Side-chain swaps in a minibinder against a bacterial nucleotidyltransferase domain

The target was a bacterial nucleotidyltransferase domain-containing protein.

Target sequence: MKPDSPTIAELVQRIVAVANPVRIILFGSAAREEMTPDSDLDVLVVVPEGQHRRRTAGKIYMNLIGFGTPVDVVVATEDDLQRYGDNFSLVYYPVLREGKEVYAAS

Starting binder sequence: SRERERRLRWFRRILEREGIPKEALRRVVESLDSGTMPPEEDPDVFFVMAPVFNAAGARDGKDMGEALSKVLKEYPEEVREVKEEIKKAIQ

Computed backbone of the complex, before any changes:
Amino acid sequence: MKPDSPTIAELVQRIVAVANPVRIILFGSAAREEMTPDSDLDVLVVVPEGQHRRRTAGKIYMNLIGFGTPVDVVVATEDDLQRYGDNFSLVYYPVLREGKEVYAAS
Amino acid sequence: SRERERRLRWFRRILEREGIPKEALRRVVESLDSGTMPPEEDPDVFFVMAPVFNAAGARDGKDMGEALSKVLKEYPEEVREVKEEIKKAIQ
Repeated sequence: MKPDSPTIAELVQRIVAVANPVRIILFGSAAREEMTPDSDLDVLVVVPEGQHRRRTAGKIYMNLIGFGTPVDVVVATEDDLQRYGDNFSLVYYPVLREGKEVYAAS
Repeated sequence: SRERERRLRWFRRILEREGIPKEALRRVVESLDSGTMPPEEDPDVFFVMAPVFNAAGARDGKDMGEALSKVLKEYPEEVREVKEEIKKAIQ
């Protein structure tokens, strides 16, 4: 199943409201259009260099209280993707190959 | 409920994946027991607290202090379940 367009729009809005993303990339079952009613949403949030990854993820999680669907948030920089994107054991591998970009800063 | 179990499975996965230091997990348990917020400057504690609120079933609360008060008051059984998951992760 495809992810619900209004749900993705709200997710993006809540992330952007509290973080400084360069890009937001869906991955996992949502990106593969293989969602079930029990599927979580998986997102990689790309932020500028120098931002604290865990603190940024915490702010995002805080603004997702009440969202209704569990969301897995991974925060990374462009350097992380460049450095680790070919390691098939890490989350960046599937993101770069099947991820769907749902937001990009102008 | 089925939704509550889904949130607990999600929380358990987050704890296992992120490799949170046990000291930070202990501080989260202390915060839940005492009703006081940990220092904001500890990024590991801050990172765990927001998912705790989500897993416990909180519906709003944009301020960490308000979220903690609300979760403890409105979702005491959910808080208990989340604390048990954290304690298992400390073991």

All structures and outcomes described here were computed rather than measured, and real binding may differ.

The first trial made the swap F47S in helix 3 of the binder, where the phenylalanine lay against R54, A57 and Y61 of the target. The change was predicted to be damaging, and the starting design remained the incumbent. The variant could not be placed on the target with confidence, probably because a small polar serine left this surface uncovered.

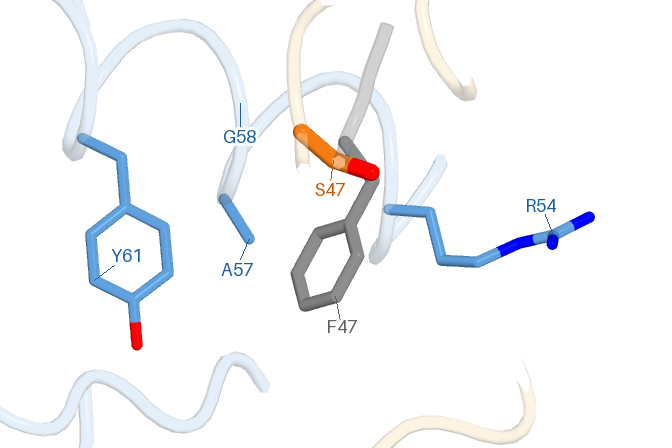
The F47S swap beside target R54, A57, G58 and Y61, with the old side chain in gray, the new one in orange and target residues in blue. Only one of the repeated predictions is pictured each time, with dashes for its possible hydrogen bonds; the text counts only contacts that most of the models share.

The second trial tried F47H, putting a different ring in place of the one that met target R54, A57 and Y61. This too was a poorer predicted binder, with no reliable docking position. Histidine is aromatic but smaller and more polar than phenylalanine, so the two results suggested a need for a large hydrophobic face.

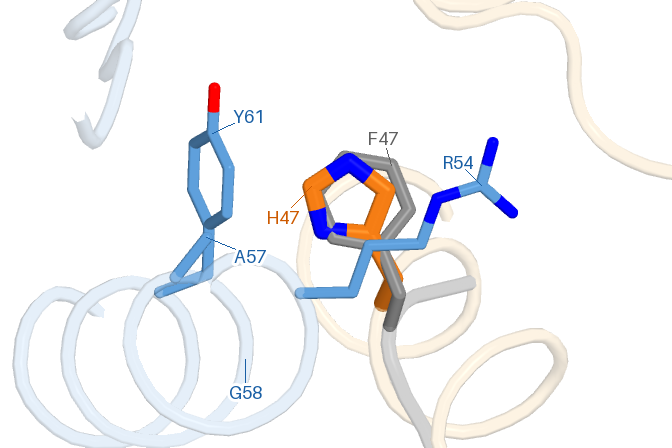
The F47H swap with target R54, A57, G58 and Y61.

In the third trial, I14S replaced an isoleucine in binder helix 1 that rested against target D72. The swap was predicted to be damaging, and the binding mode became uncertain. Although serine can hydrogen bond to aspartate, nonpolar bulk seemed to matter more here.

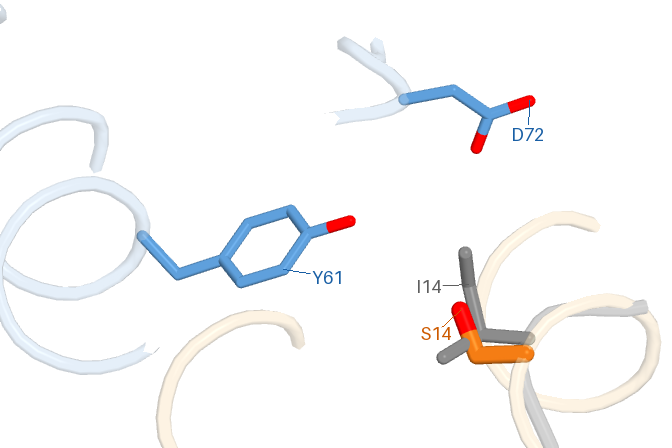
The I14S variant laid onto the incumbent's pose, with target Y61 and D72.

The fourth trial, F46M, changed a helix 3 phenylalanine that covered target R55, G58 and K59. It was predicted to be advantageous, and the variant became the incumbent. The methionine made no lasting contact with the target, but binder I20 now leaned on target R54. A small resettling of the binder may have been responsible, since the contacts at position 46 did not explain the gain.

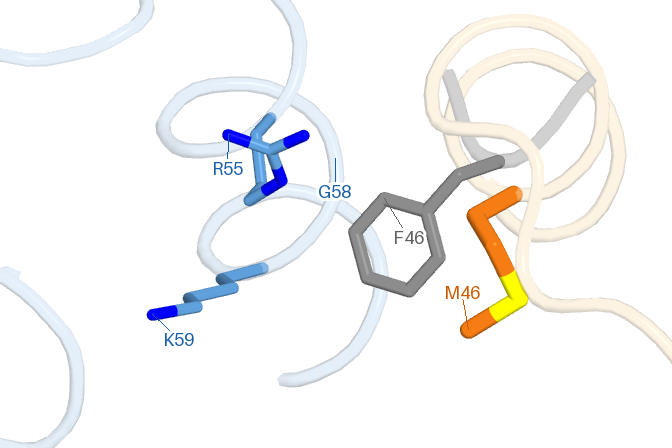
The F46M swap with target R55, G58 and K59.

The fifth trial applied I20P to the binder loop residue that now lay against target R54. The result was a poorer predicted binder and was set aside. Proline only grazed R54, and probably offered less surface to the arginine's long side chain while also constraining the loop.

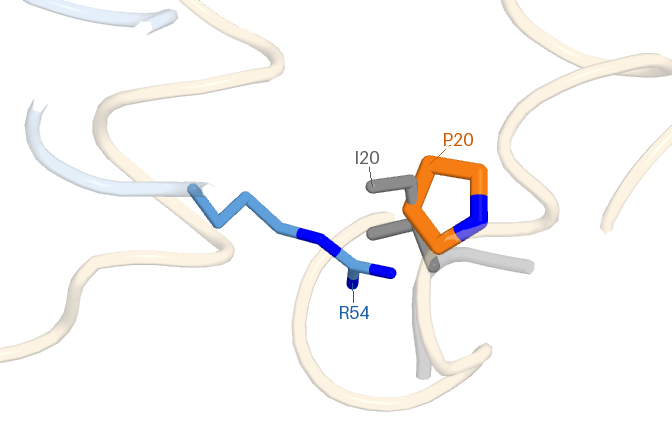
The I20P swap with target R54.

The sixth trial made E40P in another binder loop. The backbone of E40 had hydrogen bonded to target R55 in the starting design, but the residue had no persistent contact in the incumbent. The swap was predicted to be damaging. Proline made no stable contact either, so the cost may have come from restricting the loop's shape.

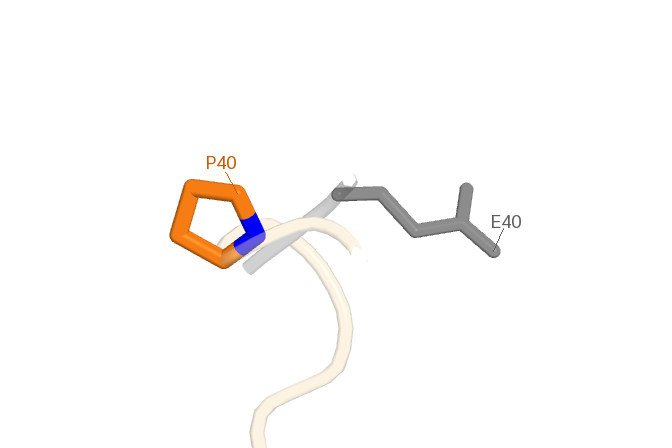
The E40P swap, with no target residue near enough to be drawn.

In the seventh trial, D63E lengthened a binder loop aspartate that just brushed target M62. This was predicted to be severely damaging, leaving no dependable model of the complex. So marginal a contact did not account for the loss. Aspartate often stabilizes turns and the starts of helices, and glutamate may have filled such a role poorly.

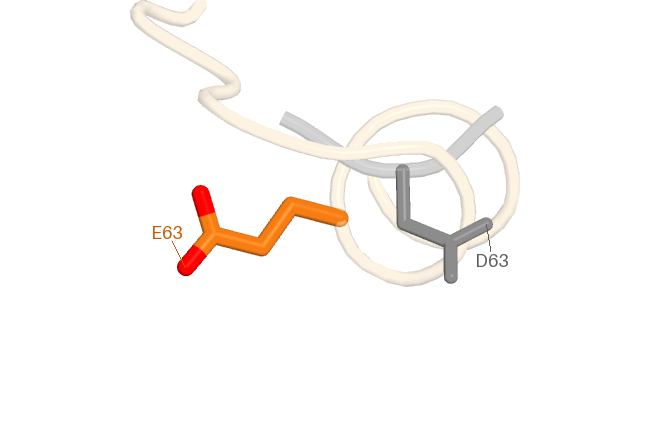
The D63E variant laid onto the incumbent's pose, with no target residue near enough to be drawn.

The eighth trial combined W10M, R13A and D63N. In binder helix 1, W10 lay against target Y61, P70 and V71 and hydrogen bonded to the V71 backbone, while R13 formed salt bridges with target D40 and D72. Binder D63 lightly contacted target M62. The combination gave a poorer predicted binder whose placement was uncertain. Methionine lacks tryptophan's broad ring and hydrogen bond donor, and alanine cannot pair with acids, but no single swap could be blamed.

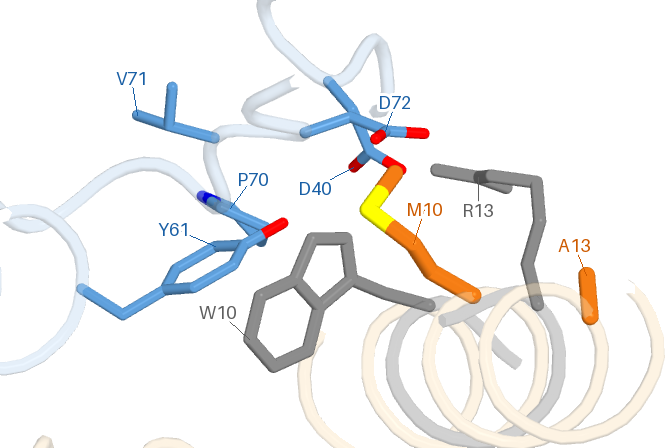
W10M and R13A in the variant laid onto the incumbent's pose, with target D40, Y61, P70, V71 and D72.

The ninth trial, R17Y, replaced a helix 1 arginine that formed a salt bridge with target D72 and a hydrogen bond to the backbone of V73. It was predicted to be damaging, and no convincing pose emerged. A neutral, rigid tyrosine presumably could not reproduce the arginine's interactions.

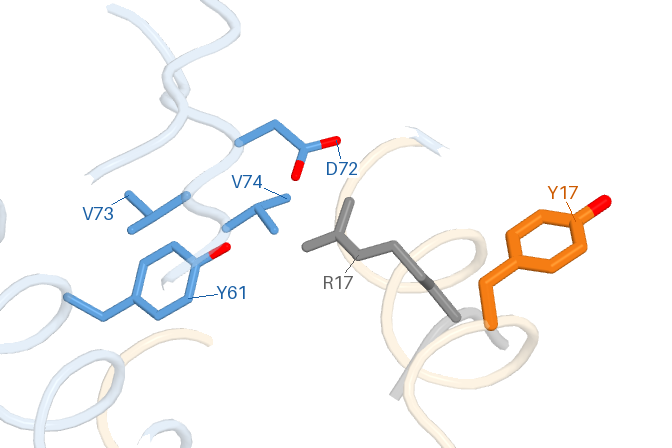
The R17Y variant laid onto the incumbent's pose, with target Y61, D72, V73 and V74.

The tenth trial made P43A in binder helix 3, where the proline nestled against target H52 and R55. The swap was predicted to be tolerated, with little difference either way, and the incumbent was kept. Alanine only skimmed H52, R54 and R55, which suggested that close packing here contributed little.

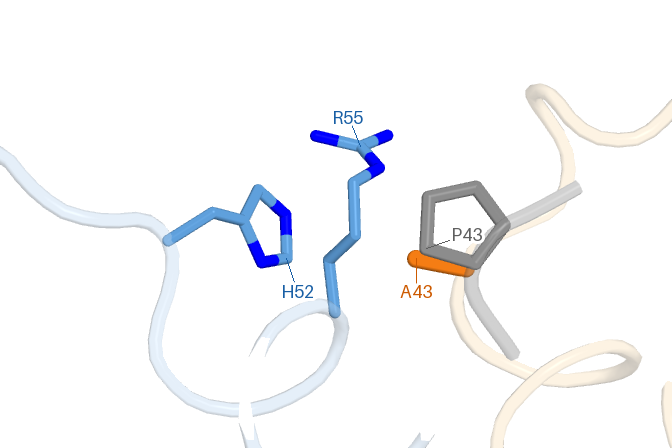
The P43A swap with target H52 and R55.

In the eleventh trial, F53Y added a hydroxyl to a helix 3 ring that sat against target M62 and I65. The variant was a poorer predicted binder. Tyrosine kept the contact with I65 but not with M62, and its extra length and polarity may have suited this greasy patch badly.

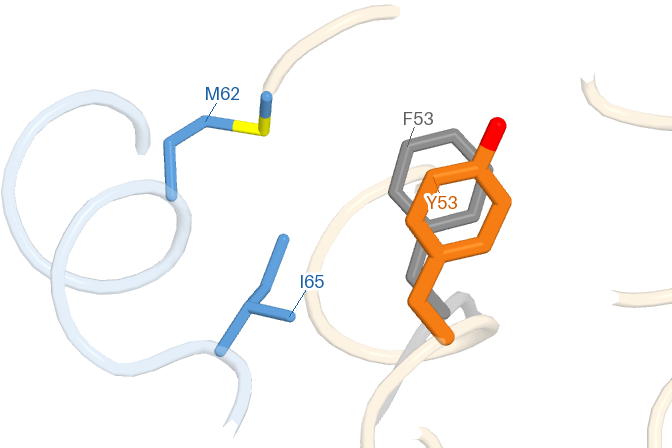
The F53Y swap with target M62 and I65.

The twelfth trial tried R17K on the binder arginine that engaged target D72 and the V73 backbone. Although it conserved the charge, the swap was predicted to be severely damaging, and the binder's position on the target was left in doubt. Taken with the tyrosine result, this suggested that the site needed arginine's reach and its forked guanidinium group, which can donate hydrogen bonds to an acid and a backbone carbonyl at once.

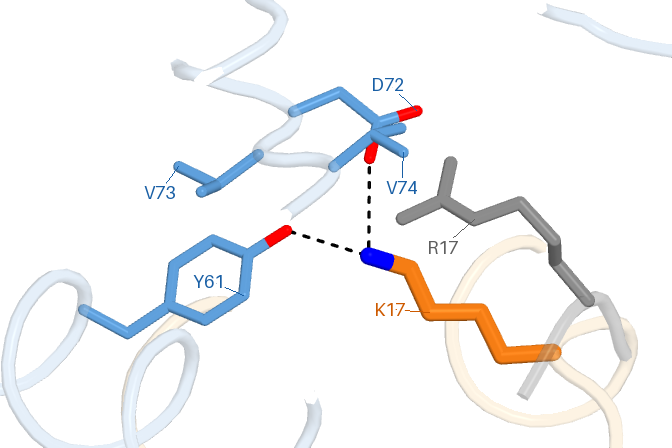
The R17K swap with target Y61, D72, V73 and V74.

The thirteenth trial, F53L, returned to the binder phenylalanine beside target M62 and I65. This variant was a better predicted binder and took over as the incumbent, carrying F46M with it. Leucine made only glancing contact with I65, so added packing did not explain the gain. Given the tyrosine result, a compact nonpolar side chain may simply have been easier to accommodate.

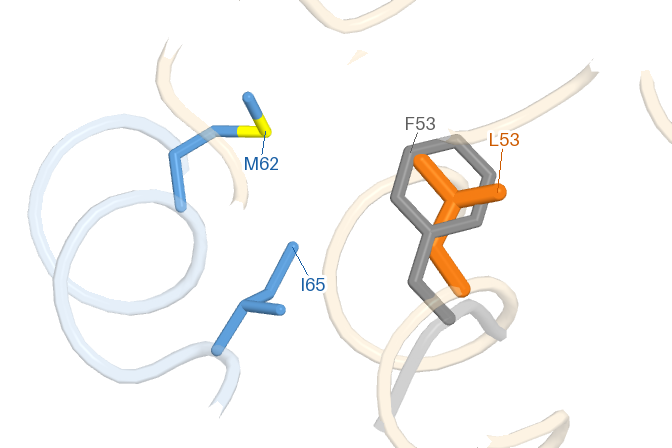
The F53L swap with target M62 and I65.

The fourteenth trial introduced A50K in binder helix 3, where the alanine fitted against target Y61 and M62. The prediction was that this would be highly damaging, and no trustworthy pose was found. A long, charged lysine probably had neither room nor an acidic partner in this close, nonpolar contact.

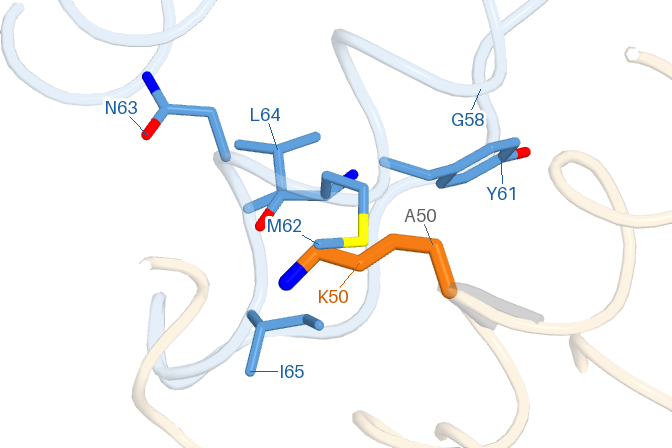
The A50K variant laid onto the incumbent's pose, with target G58, Y61, M62, N63, L64 and I65.

In the fifteenth trial, R13K exchanged a binder arginine that by then formed salt bridges with target D40, D42 and D72. It was predicted to be tolerated, about level with the incumbent, and was not carried forward. Lysine kept those salt bridges and also lay against D72. Elsewhere, binder R17 gained packing with target D72 and binder L53 with target M62, while binder R6 lost its hydrogen bond to the target's D38 backbone and its salt bridge with D40. Positive charge appeared to be enough at position 13, in contrast to position 17.

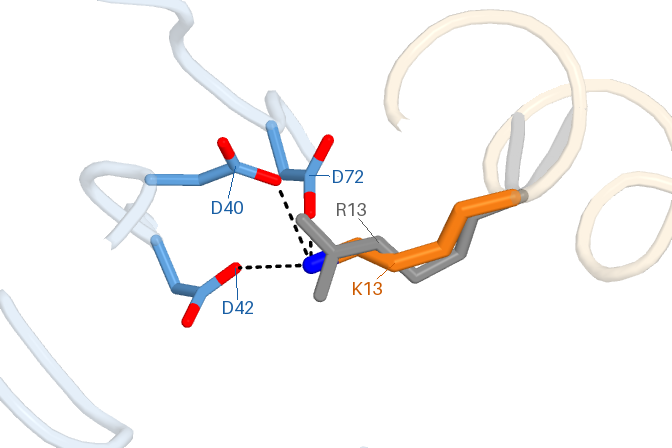
The R13K swap with target D40, D42 and D72.

The sixteenth trial combined L32I in binder helix 2 with M46F and P51L in helix 3. Neither L32 nor M46 had a lasting contact with the target, whereas P51 lay against target Y61. The variant was a far better predicted binder and became the incumbent. I32 still made no regular contact, the restored F46 covered target R55, G58, K59 and M62, and L51 kept the contact with Y61. Binder I14 traded target Y61 for D72, and the backbones of binder E40 and E41 gained hydrogen bonds to target R55. Replacing proline may have regularized helix 3 and let F46 sit well, which would fit the earlier preference for methionine while P51 was present. No swap was isolated, however, so the credit belonged to the set.

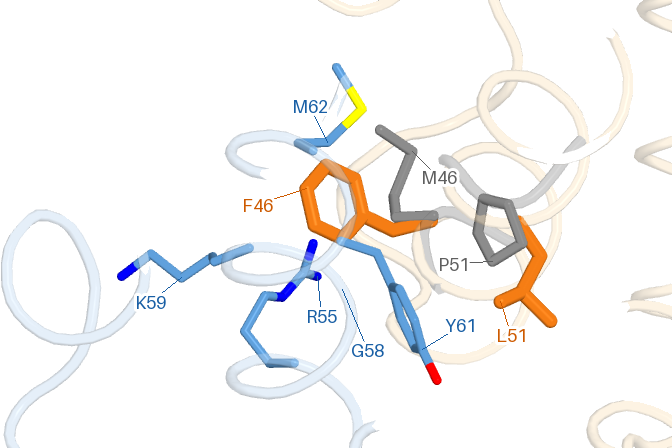
The M46F and P51L swaps with target R55, G58, K59, Y61 and M62.

This design was the best overall, a far better predicted binder than the start, with a confidently modelled interface. It differed from the starting design by L32I, P51L and F53L, as F46M had been reversed.

Final binder sequence: SRERERRLRWFRRILEREGIPKEALRRVVESIDSGTMPPEEDPDVFFVMALVLNAAGARDGKDMGEALSKVLKEYPEEVREVKEEIKKAIQ

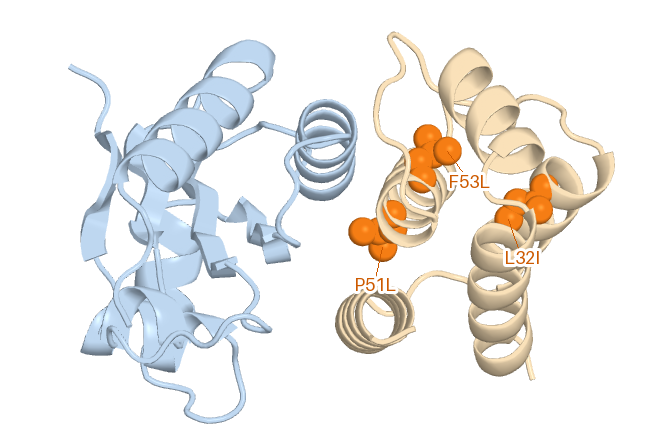
The whole final complex, with the target in pale blue, the binder in pale orange and the side chains that differ from the start as orange spheres.

The predictions favored a binder that met two kinds of surface on this target. One was the acidic stretch of target D38, D40, D42 and D72, faced by R2, R6, R13 and R17 from binder helix 1. Position 17 favored arginine specifically, whereas position 13 accepted lysine as well. Nonpolar bulk was preferred at position 14, and W10 both covered target Y61 and P70 and hydrogen bonded to the V71 backbone, although it was never changed alone.

The other surface ran from target R54 to I65 and was met by binder helix 3. Here the predictions favored phenylalanine at 47, a small residue at 50, and leucine over an aromatic ring at 53. Phenylalanine at 46 and leucine at 51 were favored as part of a set with I32, while position 43 accepted either proline or alanine. At the edge, binder E18 and D44 paired with target R54.

The predictions argued against polar replacements at binder positions 14, 47 and 53, a long charged side chain at 50, and proline at loop positions 20 and 40. They also favored leaving D63 alone, despite how little it touched the target.